A binder for this site on the cohesin domain-containing protein from Acidobacteriota had to cover a mixed surface. Valine and methionine side chains lay along β-strands among polar neighbours, while the adjoining loops presented both lysine and glutamate. The chemical problem was to bury the nonpolar groups without leaving the polar and charged ones cut off from water and short of partners.

Target sequence: MTQPAGSTFAVNVLLTGAQNVYSVPLQVSYDPKVLQVVNVSNGGLLSQDGQAVALVHRDDEQSGALQITATRPPGSAGISGQGAVVTLTFMAKASGQSTLTISKGGAKDPSMQSLPVSGAVATVTVQ

Starting antibody Fv: VH: EVQLVESGGGLVQPGGSLRLSCAASGFTSSSYLMHWVRQAPGKGLEWVASIWTDTGSTYYADSVKGRFTISADTSKNTAYLQMNSLRAEDTAVYYCARDSKDFNRGWFWYWGQGTLVTVSS VL: DIQMTQSPSSLSASVGDRVTITCRASQSSYNYYAWYQQKPGKAPKLLIYSASNLASGVPSRFSGSRSGTDFTLTISSLQPEDFATYYCQQVIETPFTFGQGTKVEIK

In silico complex, binder last:
């Protein structure tokens, strides 16, 4: 995807084929010389039944490592379906390319049992 | 306490040059977005330029491209605006501003008091 | 570029009135809009960021809202210290454009 330098843009982290998902930890690697993390917000999938979603995140701007956990309320059922788990908002700082490496490993059902998920890789070109 | 203090304004002839400074204090991060915003007498706010202090990436308003250069010296916590080929329409109070670095960022969170630049024959 | 069209250009109101100022963005996009208050001879002061979030130290009578490309600053009960000029701004992409300003005068 291509973005102008000095612009703000969003990336949706999609989960397809979700079955009984309660909590999703995410790790995002990016190039901090090219991109700045601006915000992490609910994507809608985990709240599609109207329940709130807890988002915990930590951004290490020096290494370009962003860790996120999106979790449904205690005692709630898992969600099945497809959609965005979180929305990541960036500002494009400088011309160049940044690889976004997104890990979805460790997704959990309401009993905290692991669910099979796969990571994602994307490239953002800033002009 | 976060503080921004502009300096370097004054009276200058058309075609002349000035260098504005924005000294920052109370900040603990070297990676932030600094801005210059100007306001002509009796007029509204106009964004002029911005710089990422970590990478030196810069952005300019079309009205100043090629004439103004924004820069930063992180060792002095100071941003600069070098203004060349000044015109009467550059007459304004020049403010510096800086982002908050807080979650869900505000980009123009902190402002200095402003410094007046008058371009007049 | 994103243009910000602000209205009205000026208004007069009495202490205690509810005041509404509107800004329209030329494009619908992310939620990165701000409102500022500026008193004569002073720097602008951030009131609202991200369309609806109140900046630190700003009285709760100020609020911001968004409907599509329309952004609204509301002062629920105008106070004497609120007469000032107000500006909206988009901070989504360069050039970071401001609205033209709204001067609020106390009757």
């Amino acid at each position: 995807m291509t973005q102008p330098a000095g612009s703000t843009f969003a990336v949706n982290v999609l989960l397809t084929g979700a079955q009984n998902v309660y909590s999703v930890p995410l790790q995002v690697s990016y190039d901090p010389k090219v991109l700045q993390v601006v915000n992490v917000s609910n994507g809608g999938l985990l709240s599609q039944d109207g329940q709130a979603v807890a988002l915990v995140h930590r951004d290490d701007e020096q290494s370009g490592a962003l860790q996120i956990t999106a979790t449904r309320p205690p005692g709630s059922a898992g969600i099945s379906g497809q959609g965005a788990v979180v929305t990541l908002t960036f500002m494009a700082k400088a011309s160049g390319q940044s690889t976004l490496t997104i890990s979805k490993g460790g997704a959990k059902d309401p009993s905290m049992q692991s669910l099979p998920v796969s990571g994602a890789v994307a490239t953002v070109t800033v002009q | 306490e976060v503080q921004l203090v502009e300096s370097g304004g004054g009276l200058v002839q058309p075609g002349g040059s000035l260098r504005l400074s924005c000294a920052a204090s109370g900040f603990t991060s070297s990676s932030y977005l600094m801005h210059w915003v100007r306001q002509a007498p009796g007029k509204g706010l106009e964004w002029v330029a911005s710089i990422w202090t970590d990478t030196g990436s810069t952005y300019y308003a079309d009205s100043v491209k090629g004439r103004f250069t924004i820069s930063a010296d992180t060792s002095k916590n100071t941003a600069y605006l070098q203004m060349n080929s000044l015109r009467a329409e550059d007459t304004a109070v020049y403010y510096c501003a800086r982002d908050s670095k807080d979650f869900n960022r505000g980009w123009f969170w902190y402002w200095g008091q402003g410094t007046l630049v008058t371009v007049s024959s | 570029d994103i243009q910000m069209t602000q209205s009205p250009s000026s208004l007069s109101a009495s202490v205690g009135d509810r005041v509404t100022i509107t800004c329209r963005a030329s494009q619908s996009s992310y939620n990165y809009y701000a409102w500022y208050q500026q008193k004569p001879g002073k720097a602008p002061k951030l009131l609202i960021y991200s369309a609806s979030n109140l900046a630190s130290g700003v009285p709760s009578r100020f609020s911001g809202s968004r409907s599509g490309t329309d952004f609204t600053l509301t002062i629920s009960s105008l106070q004497p210290e609120d007469f000032a000029t107000y500006y909206c701004q988009q901070v989504i992409e360069t050039p970071f454009t401001f609205g033209q300003g709204t001067k609020v005068e106390i009757k």

Residues were numbered sequentially along each chain, not by an antibody scheme. Every structure and every effect on binding described here came from computation, and none was measured.

In trial 1, heavy-chain Y59E + heavy-chain R105K + light-chain E93Q ranked far lower than the starting design and was discarded. Heavy-chain Tyr59 had rested against target Ala5 and Gly6 and hydrogen-bonded to the backbone of target Lys93. Heavy-chain Arg105 had touched target Gln36, and light-chain Glu93 target Ser7. The variant could not be placed reliably, so its contacts were unknown. Exchanging a packed ring for a shorter, charged side chain was a plausible cause, though no replacement was isolated.

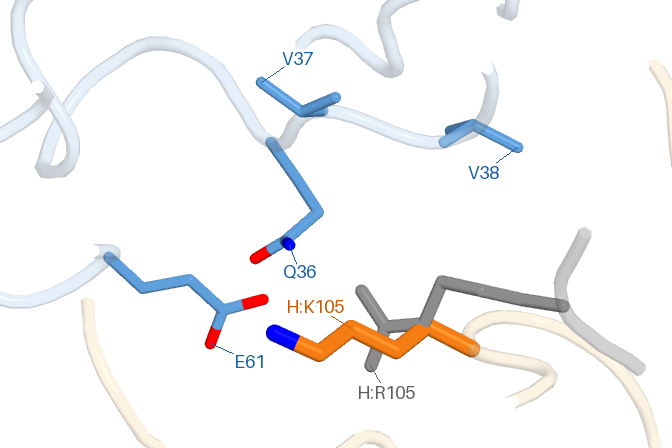
Heavy-chain R105K is overlaid on the earlier pose near target Gln36 and Glu61, with the old side chain gray, the new one orange and target residues blue. Here and below, any dashes link polar atoms that lie close in one sampled model; the text follows the consensus of the predictions, so the two can differ.

Trial 2, heavy-chain G106L + light-chain Y32L + light-chain E93R, was predicted to boost binding and became the best design so far. Heavy-chain Gly106 had made no lasting contact, whereas leucine reached target Val38 and Met91, a natural match for that nonpolar patch. Light-chain Leu32 met target Thr8 in place of the tyrosine's contacts with target Val38 and Thr89, and light-chain Arg93 stayed against target Ser7. Elsewhere, heavy-chain Tyr59 gained target Met91 and light-chain Tyr30 lost target Thr8. Better burial of the methionine may have contributed to the gain.

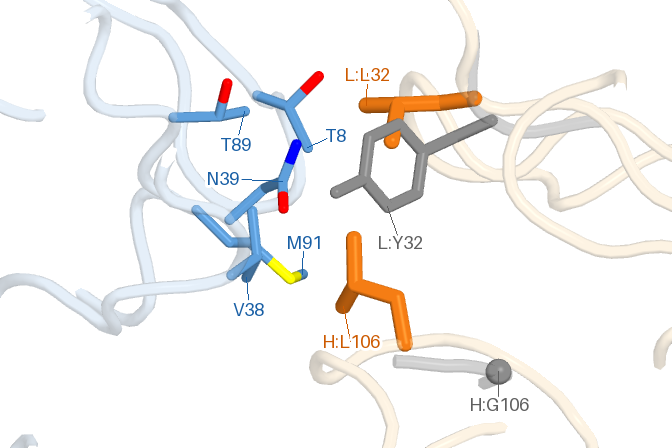
Light-chain Y32L and heavy-chain G106L are shown with target Thr8, Val38, Thr89 and Met91.

With heavy-chain S57G + heavy-chain Y59P + light-chain Y30G in trial 3, the modelled interface deteriorated sharply, and the set was dropped. Heavy-chain Ser57 and Tyr59 had both hydrogen-bonded to the backbone of target Lys93, and light-chain Tyr30 to that of target Ala10. No dependable arrangement emerged for the variant. Glycine and proline lack the hydroxyl for such bonds, and proline may also have distorted its strand.

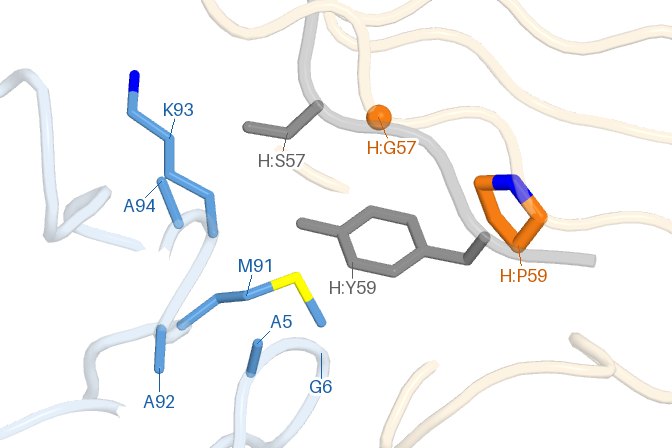
Heavy-chain Y59P and S57G appear beside target Gly6, Met91, Lys93 and Ala94.

The variant in trial 4, heavy-chain D54N + T55K, was expected to be a weaker binder and was not kept. Heavy-chain Asp54 had formed a salt bridge with target Lys93, but asparagine only grazed target Gln62. Heavy-chain Lys55 scarcely reached target Lys33, against which threonine had packed. Heavy-chain Ser57 also lost its backbone hydrogen bond, although heavy-chain Ser31 bonded to target Glu61 and heavy-chain Leu106 touched target Thr8. A more positive loop probably suited the neighbouring target lysines poorly.

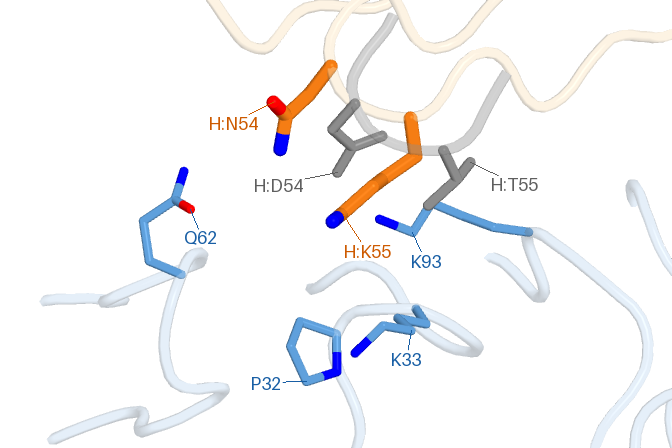
Heavy-chain T55K and D54N are drawn with target Lys33, Gln62 and Lys93.

Trial 5 introduced heavy-chain S29L + S31N, and the modelled interface improved, so both were carried forward. Neither serine had held a steady contact. Heavy-chain Asn31 now hydrogen-bonded to target Glu61, its amide presumably reaching the carboxylate more readily than the shorter serine. Heavy-chain Leu29 stayed off the target, and the contacts did not explain any part it played.

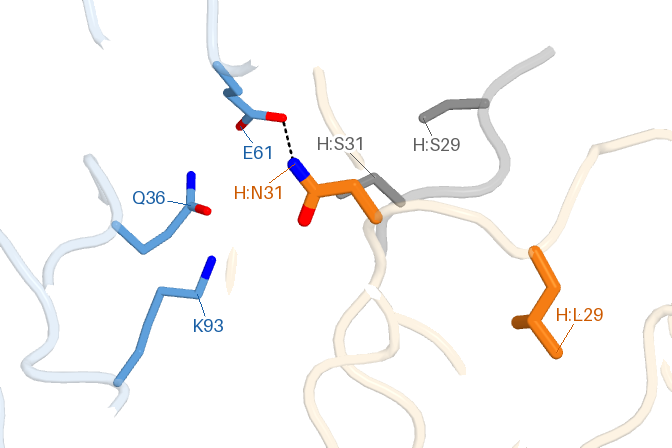
Heavy-chain S31N and S29L are shown with target Gln36, Glu61 and Lys93.

In trial 6, heavy-chain D54E + heavy-chain Y59S + light-chain L32Q was predicted to diminish binding greatly and was set aside. The original residues had supplied, respectively, the salt bridge to target Lys93, a ring against target Gly6 and Met91, and contact with target Thr8. The new complex was too uncertain to interpret. Glutamate preserved the charge, whereas serine was probably too short to do the tyrosine's work, despite retaining a hydroxyl.

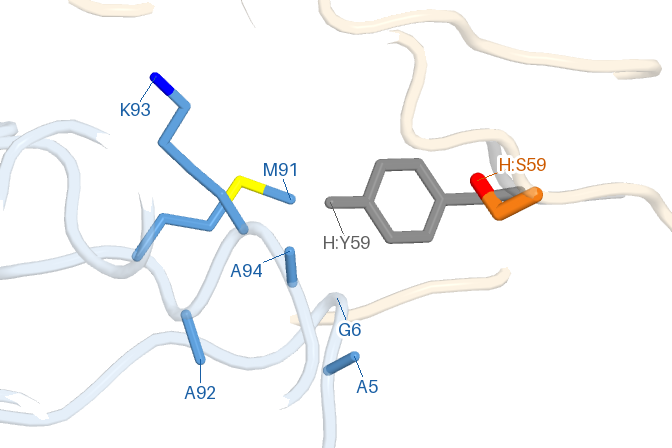
Heavy-chain Y59S is superimposed on the earlier pose beside target Gly6, Met91 and Lys93.

Heavy-chain W52D + heavy-chain S57D + light-chain R93K, in trial 7, ranked far lower and left the best design so far unchanged. Heavy-chain Trp52 had spanned target Gln36, Met91 and Lys93, heavy-chain Ser57 had bonded to that lysine's backbone, and light-chain Arg93 had touched target Ser7. The variant had no trustworthy placement. Although an aspartate could attract a nearby lysine, it could hardly replace a broad indole surface or donate a hydrogen bond as serine could.

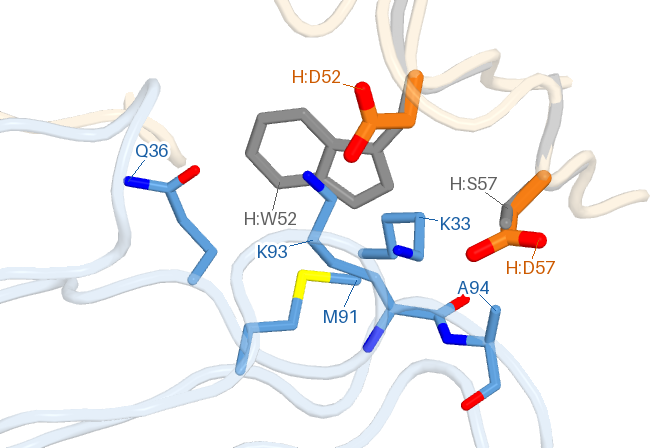
Heavy-chain W52D and S57D are overlaid on the earlier pose with target Gln36, Met91 and Lys93.

Trial 8 combined heavy-chain D54Y + heavy-chain Y59F + light-chain R93Q, which was expected to be a much weaker binder and was rejected. Heavy-chain Tyr54 lay against target Gln62, and the salt bridge was gone. Heavy-chain Phe59 packed against target Ala5, Gly6, Met91 and Lys93 but lacked the backbone hydrogen bond. Light-chain Gln93 still met target Ser7, while heavy-chain Leu106 lost target Met91. This suggested that the hydroxyl of heavy-chain Tyr59 mattered as well as its ring, although the other losses could have contributed.

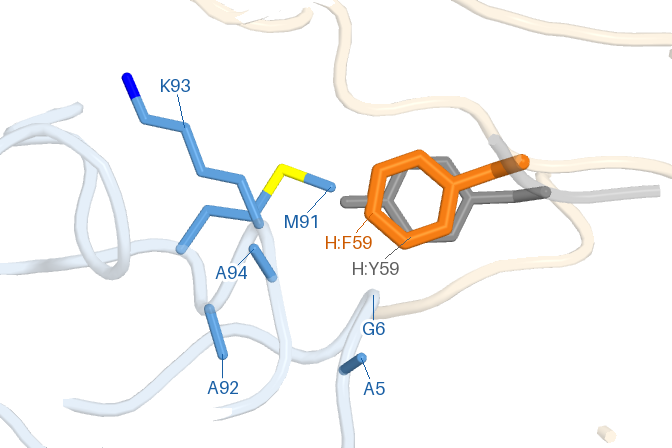
Heavy-chain Y59F is shown among target Ala5, Gly6, Met91 and Lys93.

After heavy-chain D54N + Y59G + F103V in trial 9, the modelled interface deteriorated severely, and nothing was retained. The replacements removed the charge and the hydroxyl that had engaged target Lys93, along with the heavy-chain Phe103 ring that had leaned on target His57. No reliable structure showed what took their place. Losing so much aromatic surface at once was a likely cause.

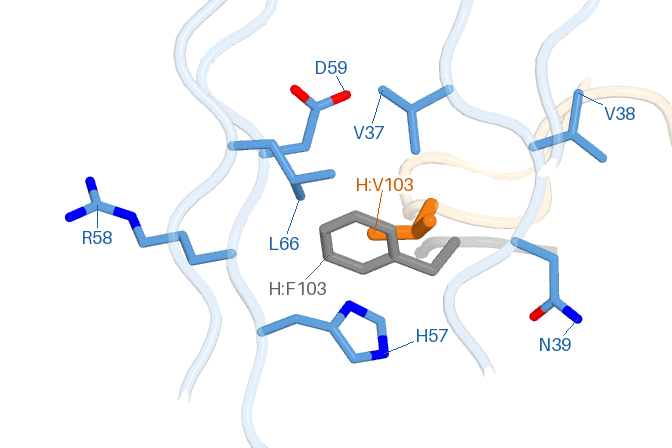
Heavy-chain F103V appears with target Val37, Asn39, His57 and Leu66.

Trial 10, heavy-chain F103Q + heavy-chain L106G + light-chain Y30D, ranked lower and was discarded. None of the new residues kept a steady contact, so their respective holds on target His57, on target Val38 and Met91, and on target Phe9 and Ala10 disappeared. Heavy-chain Leu33 picked up target Met91, apparently too little to make up for the lost packing.

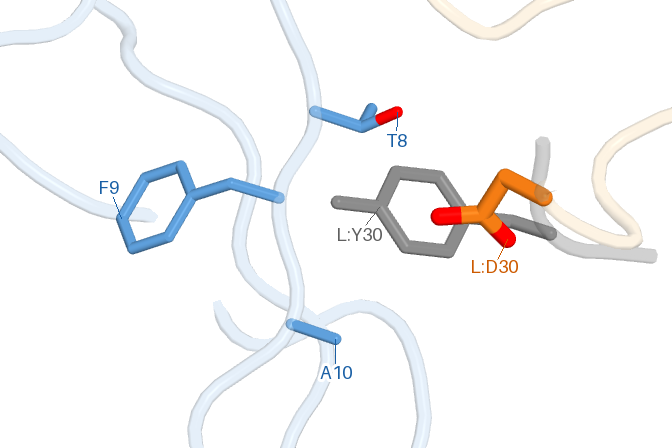
Light-chain Y30D is drawn beside target Thr8, Phe9 and Ala10.

With heavy-chain D54G + K101R in trial 11, predicted binding was essentially unchanged, and the best design so far stood. Heavy-chain Gly54 gave up the salt bridge to target Lys93, and heavy-chain Arg101 lost the lysine's glancing contact with target Glu61. Heavy-chain Ser57 gained packing against target Lys93, while heavy-chain Thr55 and Arg105 lost theirs against target Lys33 and Gln36. The salt bridge therefore seemed dispensable, at least in this combination.

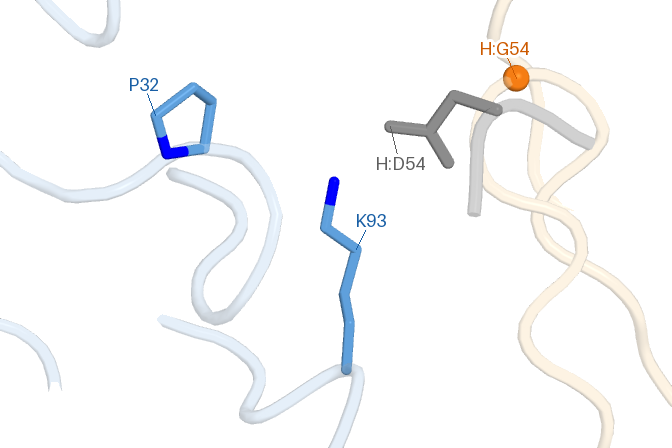
Heavy-chain D54G is shown with target Pro32 and Lys93.

In trial 12, heavy-chain N104T + heavy-chain L106I + light-chain Y30F was predicted to diminish binding and was not adopted. Heavy-chain Thr104 lost the asparagine's marginal contact with target Val38, while heavy-chain Ile106 still covered target Val38 and Met91. Light-chain Phe30 lay along target Thr8, Phe9 and Ala10 without the tyrosine's backbone hydrogen bond. Covering that backbone without a polar partner may have been costly, as may the different branching of isoleucine.

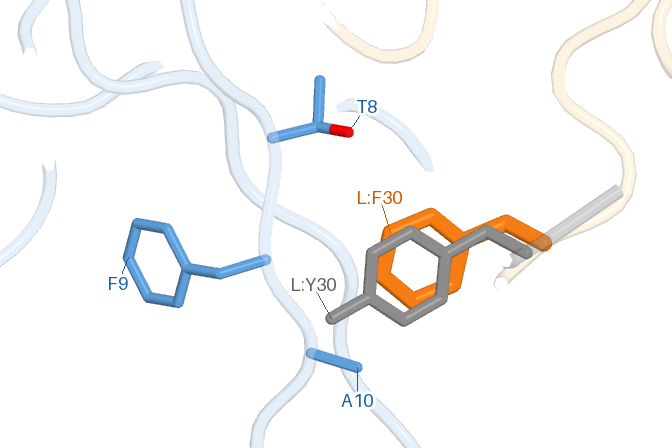
Light-chain Y30F appears alongside target Thr8, Phe9 and Ala10.

Heavy-chain T55V + heavy-chain D102G + light-chain Y30G, in trial 13, was expected to be a stronger binder and became the best design so far. Heavy-chain Val55 kept the contact with target Lys33, perhaps suiting its hydrocarbon stem. Heavy-chain Asp102 had made no steady contact and its glycine successor only brushed target Glu61, but neighbouring heavy-chain Phe103 gained target Asn39 and Val40. Glycine may have let the loop settle closer while removing a negative charge near the glutamate. Light-chain Gly30 lost all the tyrosine's contacts, which evidently were not essential here.

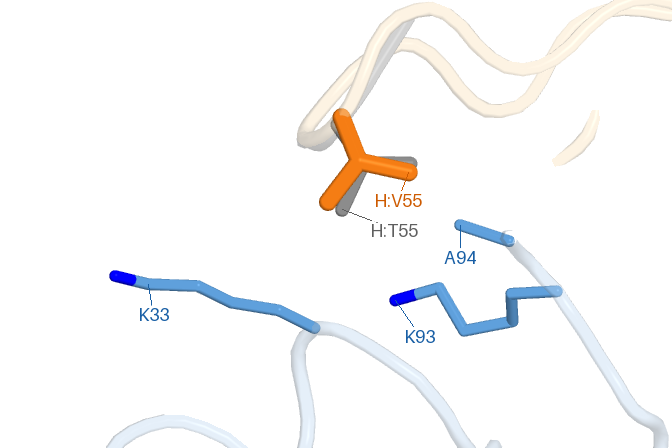
Heavy-chain T55V is drawn with target Lys33, Lys93 and Ala94.

Trial 14, heavy-chain R105E + L106I, ranked lower and was dropped. Heavy-chain Arg105 had by then formed a salt bridge with target Glu61. Glutamate still touched target Gln36 but put like charges close together, while heavy-chain Ile106 kept target Val38 and Met91. Heavy-chain Lys101 took over the salt bridge and heavy-chain Leu33 reached target Met91, yet heavy-chain Phe103 lost target Val37, Asn39 and Val40. Repulsion may have displaced the loop, though isoleucine could have shared the blame.

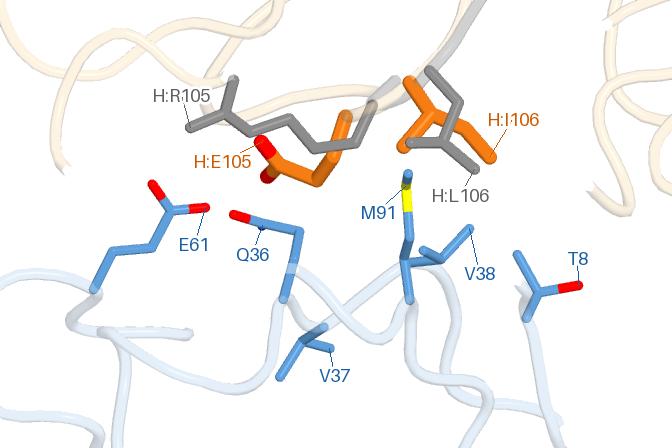
Heavy-chain R105E and L106I are shown with target Gln36, Val38, Glu61 and Met91.

The best design overall came from trial 13. It ranked far higher than the start and had a confidently predicted interface, carrying heavy-chain S29L + S31N + T55V + D102G + G106L and light-chain Y30G + Y32L + E93R.

Final sequence: VH: EVQLVESGGGLVQPGGSLRLSCAASGFTLSNYLMHWVRQAPGKGLEWVASIWTDVGSTYYADSVKGRFTISADTSKNTAYLQMNSLRAEDTAVYYCARDSKGFNRLWFWYWGQGTLVTVSS VL: DIQMTQSPSSLSASVGDRVTITCRASQSSGNLYAWYQQKPGKAPKLLIYSASNLASGVPSRFSGSRSGTDFTLTISSLQPEDFATYYCQQVIRTPFTFGQGTKVEIK

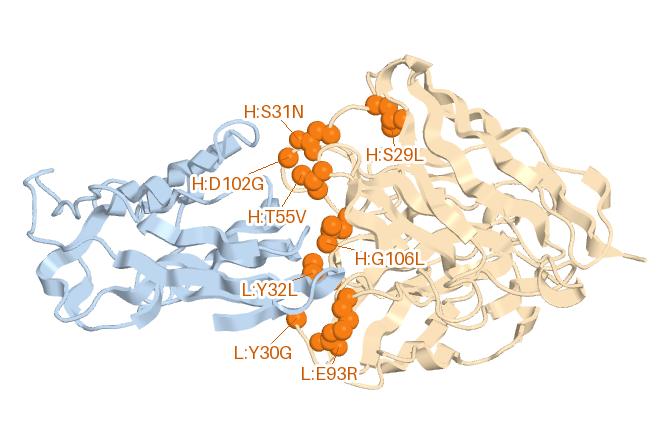
The whole final complex is shown with the target pale blue, the binder pale orange and the side chains that differ from the start as orange spheres.

The predictions favored a binder that covered target Val38 and Met91 with large nonpolar side chains and supplied polar partners around them. Heavy-chain Trp52, Tyr59 and Leu106 formed that core, with heavy-chain Phe103 extending it toward target Val40 and His57. Hydroxyl-bearing residues at heavy-chain 57 and 59 engaged the backbone of target Lys93, while an amide at heavy-chain 31 and arginine at heavy-chain 105 complemented target Glu61. Light-chain Ile92 and Thr94, never varied, made backbone hydrogen bonds to target Thr8 and Gly6.

The clearest thing to avoid was replacing heavy-chain Tyr59: every variant that did so ranked far lower, although each carried other replacements too. The predictions also went against combinations with acids at heavy-chain 52, 57 or 105, lysine at heavy-chain 55, no ring at heavy-chain 103, or glycine or isoleucine at heavy-chain 106. They left more freedom at heavy-chain 54 and 102 and light-chain 30, each of which accepted glycine in at least one combination.